A protein surface that mixes exposed hydrocarbon with charged side chains poses two problems at once. A binder has to cover the nonpolar groups, and it has to compensate any charge that it pulls away from water. The site considered here, on a CoA-binding domain-containing protein, is such a surface, with leucine, isoleucine and proline lying among arginines and acidic residues. Every structure and every effect on binding described below comes from computation, not experiment.

The target sequence is: MYGDEATIRRILTELGDTWAVVGLSTNRRRAAYGVAQVLQRFGKRIVPVHPKAETVHGEQGYASLADIPFEVDVVDVFVNSELAGAVADEAVTTGARAVWFQLDVVDEAAYERTRAAGLDMVMDRCPAIEIPLLG

The starting design, a 94-residue minibinder, is: SEAERKARLRELLQEIRDALEEARQTPLSDNARSREIFYRIAALIKEFWEVAAEGGNHGGEPTPLEEQAIALKGEFQEILDRVHEYDVWDAANQ

In the starting model, binder helix 2 presents Arg35, Phe38 and Tyr39 to the target helix that carries Ile129, Glu130 and Leu133, while binder Lys46 pairs with Asp104 in a target loop. Binder helix 3 lies against target Pro132 and also reaches target Arg41. Each step edits the binder and is judged against the baseline, meaning the best design so far.

In simulations of the complex, the Phe38Ile variant binds far less favorably than the baseline. Phe38, on binder helix 2, rests against target Ile129 and Leu133, whereas the isoleucine variant cannot be placed reliably on the target. Both side chains are hydrophobic, so the ring's reach and broad face probably matter. Phenylalanine stays.

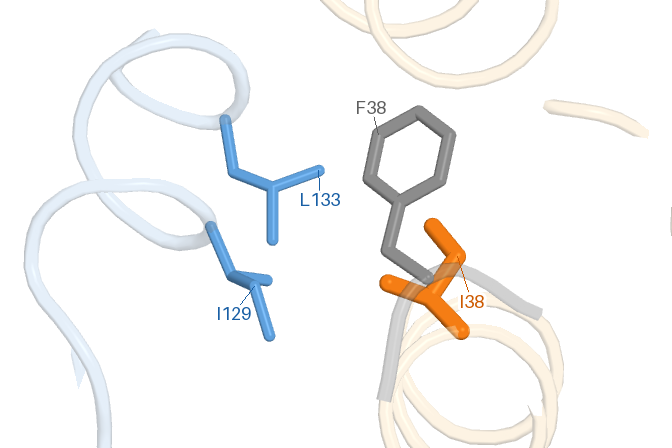
Phe38Ile beside target Ile129 and Leu133, with the old side chain in gray, the new one in orange and target residues in blue. Each close-up shows one of several predicted models, with close polar atoms joined by dashes; only those that persist from model to model count as bonds in the text.

With Ile70Phe, on helix 3, the binder is predicted to hold the target much more tightly. Isoleucine has no lasting partner here, but phenylalanine lies against Arg28 in a target loop, and binder Leu28 gains a contact with target Leu133. Arginine offers a flat guanidinium group and a hydrocarbon stem, both plausible surfaces for an aromatic ring. This variant becomes the baseline.

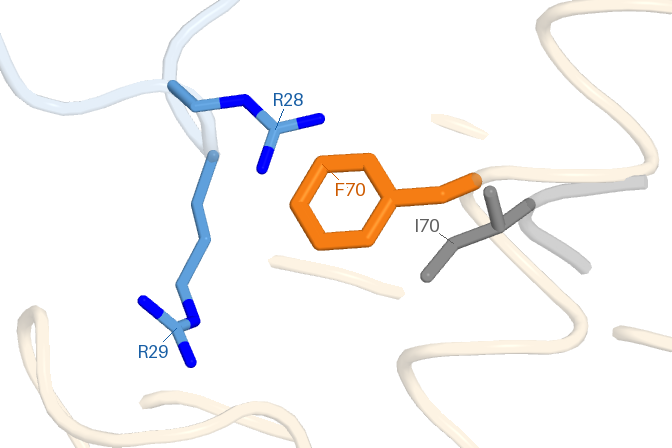
Ile70Phe with target Arg28 and Arg29.

The Lys46Leu edit, on helix 2, sharply reduces predicted affinity. Lysine both touches target Asp104 and forms a salt bridge with it. Leucine instead meets target Pro132, with the binder docked differently. The likely reading is that this baseline needs a charge pair at target Asp104 to hold its orientation, and the edit is dropped.

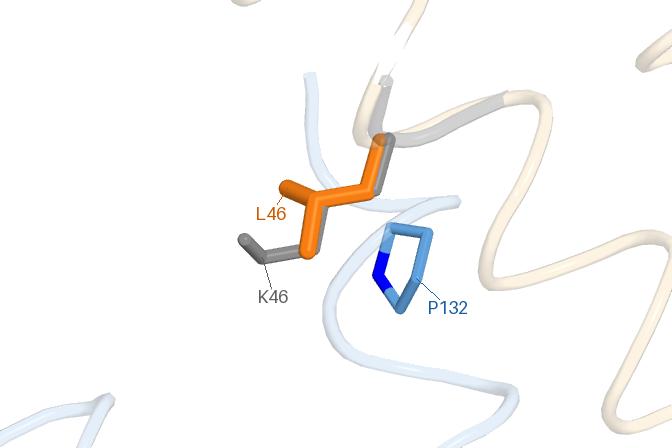
Lys46Leu near target Pro132, with the old binder laid onto the new pose.

Lys46Ile greatly impairs modelled binding. The salt bridge to target Asp104 again disappears, and the binder shifts so that the new side chain meets target Pro132. Two differently branched hydrocarbons give the same result, which points to the lost charge more than to shape. Lysine is retained.

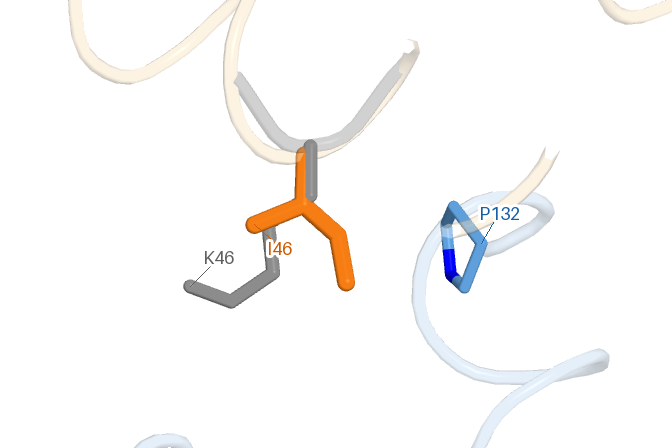
Lys46Ile near target Pro132, with the old binder superimposed on the new pose.

The Asn57Trp/Glu61Trp variant is expected to show weaker binding than the baseline. Both positions lie in the binder loop between helices 2 and 3. Trp57 leans on target Arg29 where asparagine had no stable contact, while Trp61 only grazes that arginine, as glutamate did. Removing an acid near a basic loop may be costly, as may the added bulk, but the two edits cannot be separated. Neither is kept.

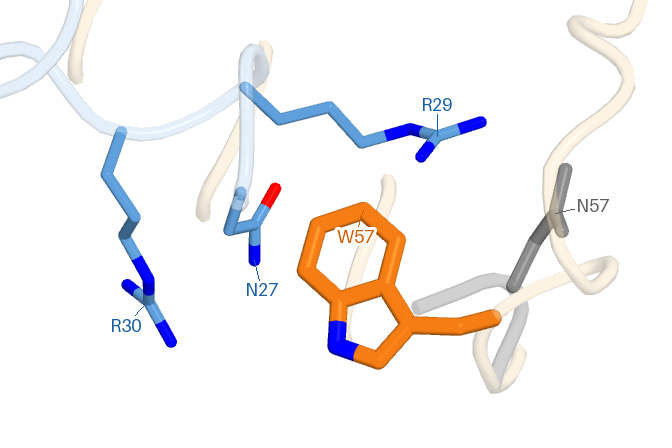
Asn57Trp with target Asn27, Arg29 and Arg30.

With Phe70Arg, computed binding worsens greatly. The helix 3 contact with target Arg28 is lost, the new arginine finds no regular partner, and the binder sits differently. The edit removes a ring and brings a positive charge toward an arginine-rich loop, and either could contribute. Phe70 remains.

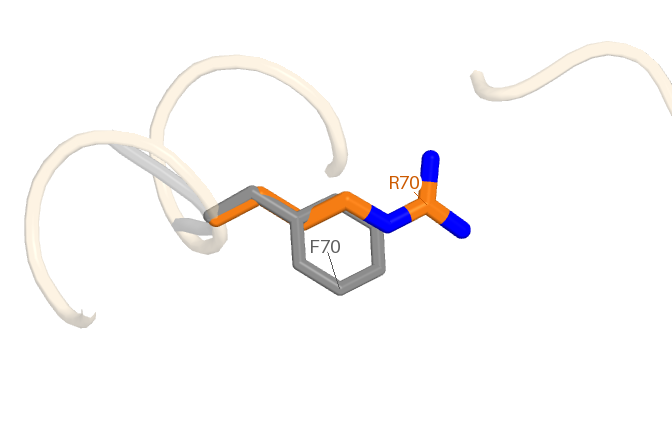
Phe70Arg, with the old binder laid onto the new pose.

In the modelled complex, the Ser34Thr variant binds about as favorably as the baseline. Either side chain at this helix 2 position only brushes target Leu133, so the extra methyl group seems to have little to do. Binder Leu28 loses its contact with target Leu133 at no evident cost. The baseline is unchanged.

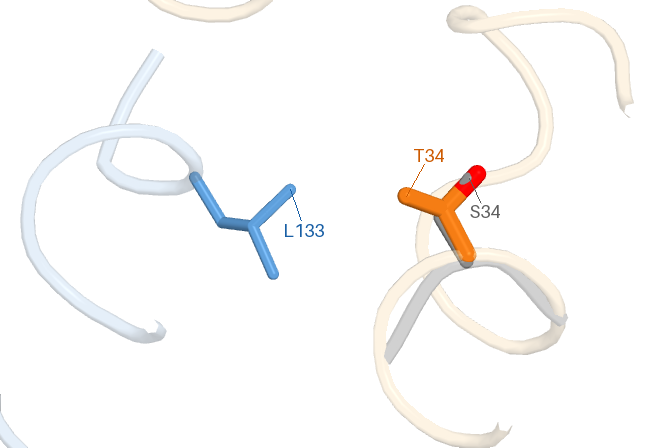
Ser34Thr beside target Leu133.

With Glu66Lys, on helix 3, the binder is predicted to hold the target far more loosely. Glutamate forms a salt bridge with target Arg29. Lysine makes no sustained contact, and binder Phe70 also parts from target Arg28. Reversing the charge probably turns attraction into repulsion and unsettles the neighboring ring, so glutamate stays.

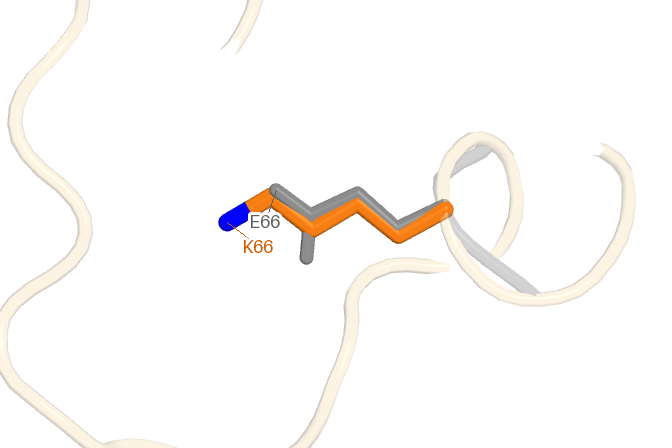
Glu66Lys, with the old binder superimposed on the new pose.

The Tyr39Phe edit, on helix 2, strongly reduces computed affinity. Tyrosine nestles among target Leu103, Arg125, Ile129 and Glu130, hydrogen bonding to that glutamate and to the backbone of target Cys126. Phenylalanine keeps the first three contacts but neither bond. Binder Leu28 and Phe76 also lose touch with target Leu133 and Ile129, respectively. A rigid ring in this partly polar recess appears to need its hydroxyl, and the edit is set aside.

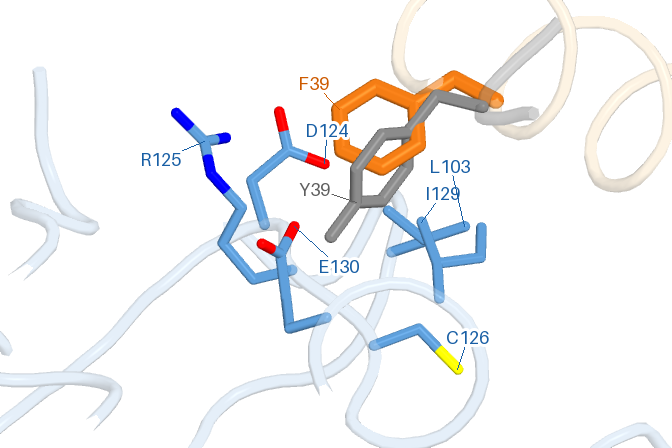
Tyr39Phe among target Leu103, Asp124, Arg125, Cys126, Ile129 and Glu130.

Tyr39Val severely impairs predicted binding. In place of tyrosine's packing and hydrogen bonds, there is no dependable bound arrangement to inspect. Valine is short and branches close to the backbone, so it may fail to reach into the recess while also suiting the helix poorly. The baseline keeps tyrosine.

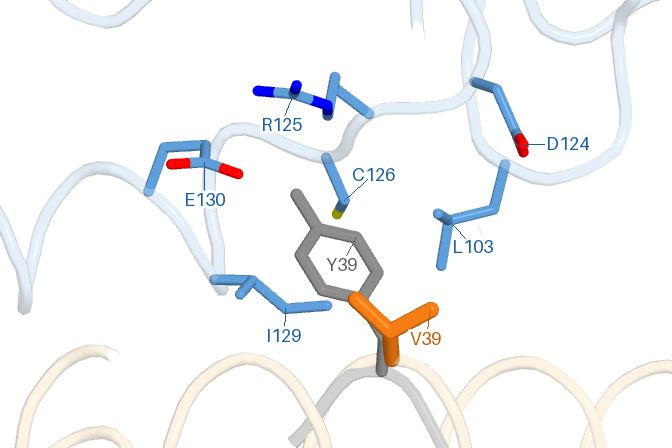
Tyr39Val with target residues including Leu103, Cys126 and Glu130.

The Asn57Glu variant is expected to bind on par with the baseline. Asparagine at this loop position has no settled partner, and glutamate only skims target Asn27 and Arg30. A complementary charge presumably earns little while it remains mostly in water. The edit is not carried forward.

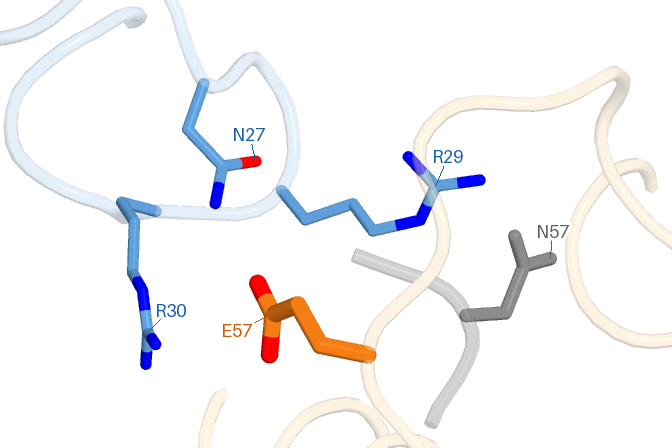
Asn57Glu with target Asn27, Arg29 and Arg30.

With Arg35Asn, modelled binding worsens markedly. Arginine, on binder helix 2, forms a salt bridge with target Glu130 and lies along target Leu133. Asparagine keeps only the leucine contact, and binder Leu28 loses its own contact with that residue. A new contact between binder His84 and target Pro132 does not compensate. The missing charge pair is the likeliest cause, and Arg35 stays.

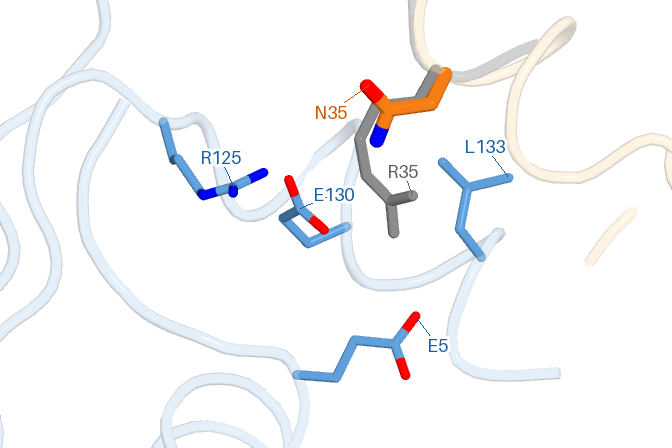
Arg35Asn with target Glu5, Arg125, Glu130 and Leu133.

In simulations, the Tyr39Met variant binds about as favorably as the baseline. Of tyrosine's partners, methionine keeps only target Leu103, and both hydrogen bonds vanish. Binder Asn31 and Leu80 gain contacts with target Leu133 and Ala128, respectively, while binder Leu28, Phe38 and Lys46 lose some packing. These contacts do not readily explain the tie. A long, flexible chain may adapt where phenylalanine and valine cannot, and the hydrogen bonds are evidently not indispensable. With nothing gained, tyrosine remains.

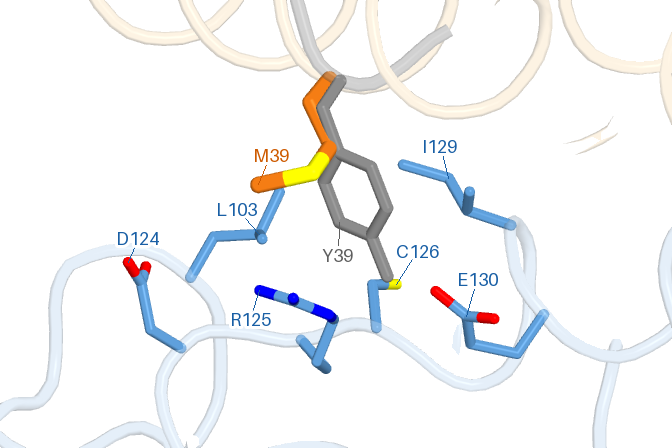
Tyr39Met with target residues including Leu103, Ile129 and Glu130.

With Ala43Arg/His58Glu, the binder is predicted to hold the target more tightly. On helix 2, alanine scarcely reaches target Leu103, whereas arginine lies against it and forms salt bridges with target Asp104 and Asp124, despite the like charge of target Arg125 nearby. In the binder loop, an unengaged histidine gives way to a glutamate that pairs with target Arg30 and makes a backbone hydrogen bond to target Arg29. Each edit complements the local charge, so neither can take sole credit. Both enter the baseline.

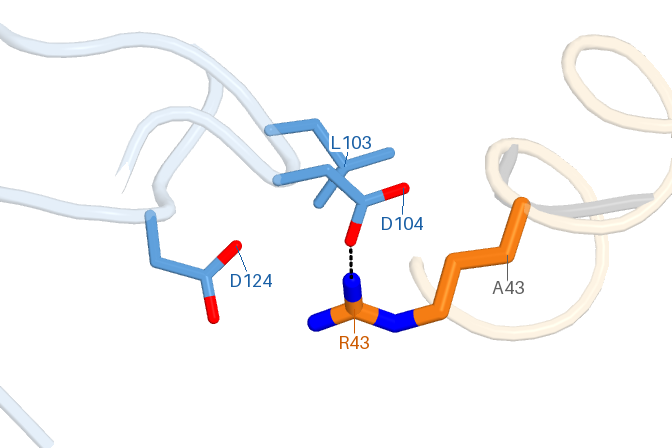
Ala43Arg with target Leu103, Asp104 and Asp124.

The Tyr39Gly/Phe70Asp combination reduces predicted affinity. Glycine gives up tyrosine's network and makes only glancing contact with target Leu103 and Ile129, while aspartate replaces ring packing on target Arg28 with a salt bridge. Binder Asn31 and Arg35 gain contacts with target Leu133 and Arg125, respectively, but binder Phe38, Lys46 and Glu58 lose some of theirs. The gains apparently cannot repay the removal of two rings, although the cost cannot be divided between the edits. Both are discarded.

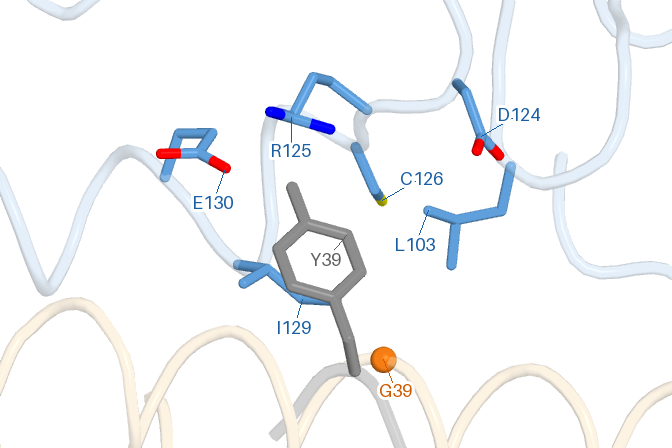
Tyr39Gly with target residues including Leu103, Arg125 and Ile129.

Lys46Leu, now made on the baseline carrying Arg43 and Glu58, leaves computed binding essentially unmoved. The salt bridge from position 46 to target Asp104 is lost as before, but leucine now settles against target Leu103. Binder Arg43 also pairs with target Asp104, which plausibly makes the lysine dispensable. The cost of an edit can thus depend on its neighbors. The baseline retains Lys46.

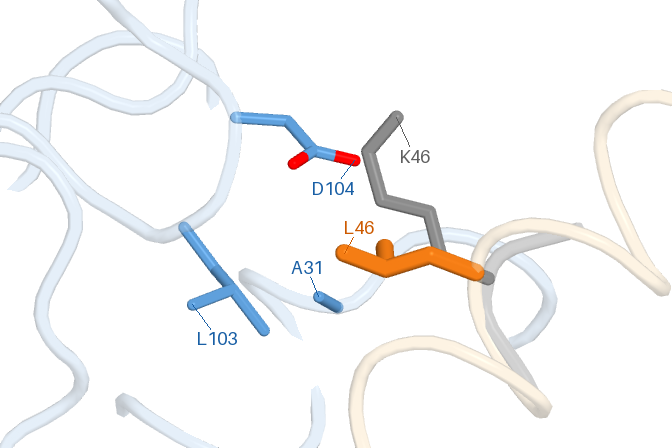
Lys46Leu with target Ala31, Leu103 and Asp104.

The Asp87Asn variant is expected to show stronger binding than the baseline. Aspartate, on binder helix 3, has no persistent contact, whereas asparagine hydrogen bonds to the backbone of target Pro132. An amide can donate a hydrogen to a carbonyl oxygen and a carboxylate cannot, which probably explains the gain. Binder Asn31 also comes to rest on target Leu133, while binder Phe76 leaves target Ile129. Asn87 joins the baseline.

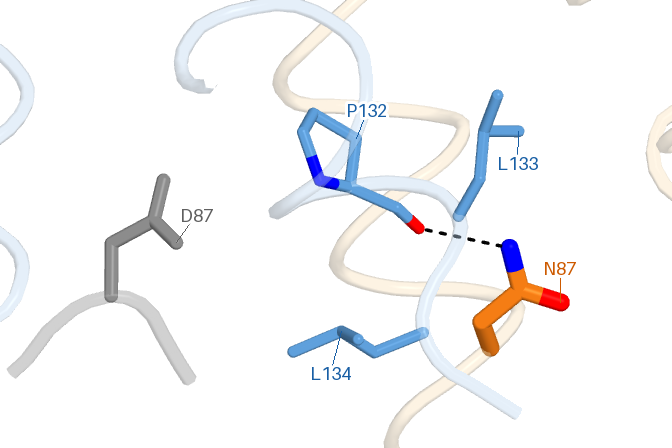
Asp87Asn with target Pro132, Leu133 and Leu134, the old binder laid onto the new pose.

With Glu66Arg, predicted binding worsens. The salt bridge from helix 3 to target Arg29 becomes a close approach of two positive charges, and binder Gly60 loses its backbone hydrogen bond to the same residue. Together with the lysine result, this suggests that the sign of the charge matters here. Glutamate is kept.

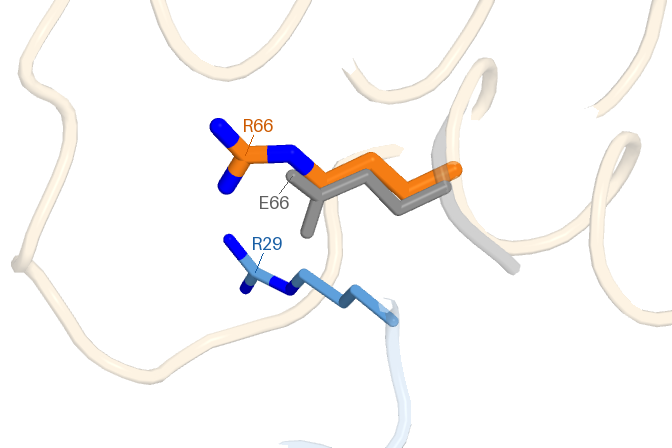
Glu66Arg beside target Arg29.

In the modelled complex, the Gln77Trp/Val83Tyr variant binds less favorably than the baseline. On binder helix 3, glutamine lightly touches target Val38 and Arg41, and valine lightly touches target Pro132 and Leu133. Tryptophan sits firmly against target Gly34, Val38 and Ala128, tyrosine covers target Leu133, and binder Phe76 regains target Ile129. The added contacts do not explain the decline, and neither edit can be blamed alone. Both are dropped.

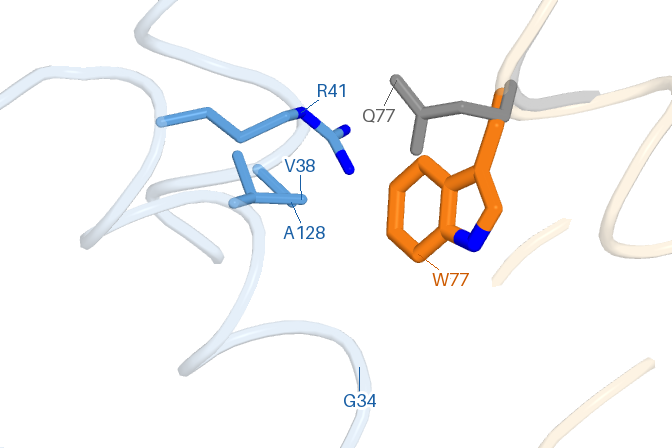
Gln77Trp with target Gly34, Val38, Arg41 and Ala128.

The best design of the series carries Ala43Arg/His58Glu/Ile70Phe/Asp87Asn. Its interface is modelled with confidence, and its predicted binding is far better than that of the starting design.

Its sequence is: SEAERKARLRELLQEIRDALEEARQTPLSDNARSREIFYRIARLIKEFWEVAAEGGNEGGEPTPLEEQAFALKGEFQEILDRVHEYNVWDAANQ

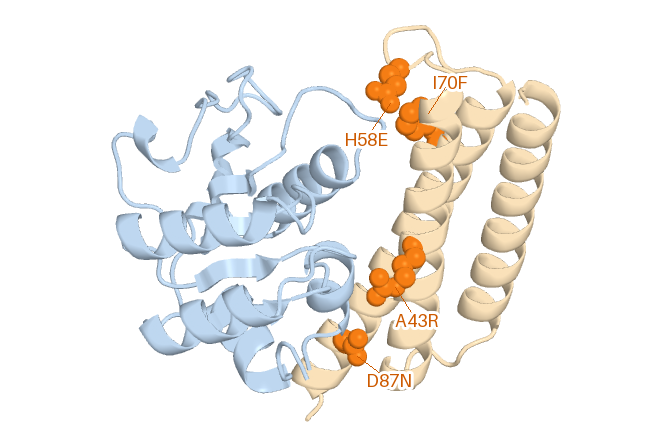
The whole final complex, with the target in pale blue, the binder in pale orange and the side chains that differ from the start as orange spheres.

The predictions favor a binder that covers the target's nonpolar center and matches the charges on either side. On binder helix 2, they favor an aromatic ring at position 38 against target Ile129 and Leu133, and tyrosine at 39, where methionine is tolerated but phenylalanine and valine are not. The target's acids call for positive partners: binder Arg35 for target Glu130, and binder Arg43 or Lys46 for target Asp104, with the lysine replaceable only in the design that has Arg43 and Glu58.

The target's basic loop is best met by binder Phe70 against target Arg28 and binder Glu66 against target Arg29, with binder Glu58, tested only alongside Arg43, facing target Arg30. At the backbone of target Pro132, the models prefer a neutral hydrogen bond donor such as binder Asn87. They disfavor positive charge at binder positions 66 and 70, leaving target Asp104 unpaired, and the pairs of bulky aromatics tried at binder positions 57 and 61 or 77 and 83, which add contact yet weaken predicted binding.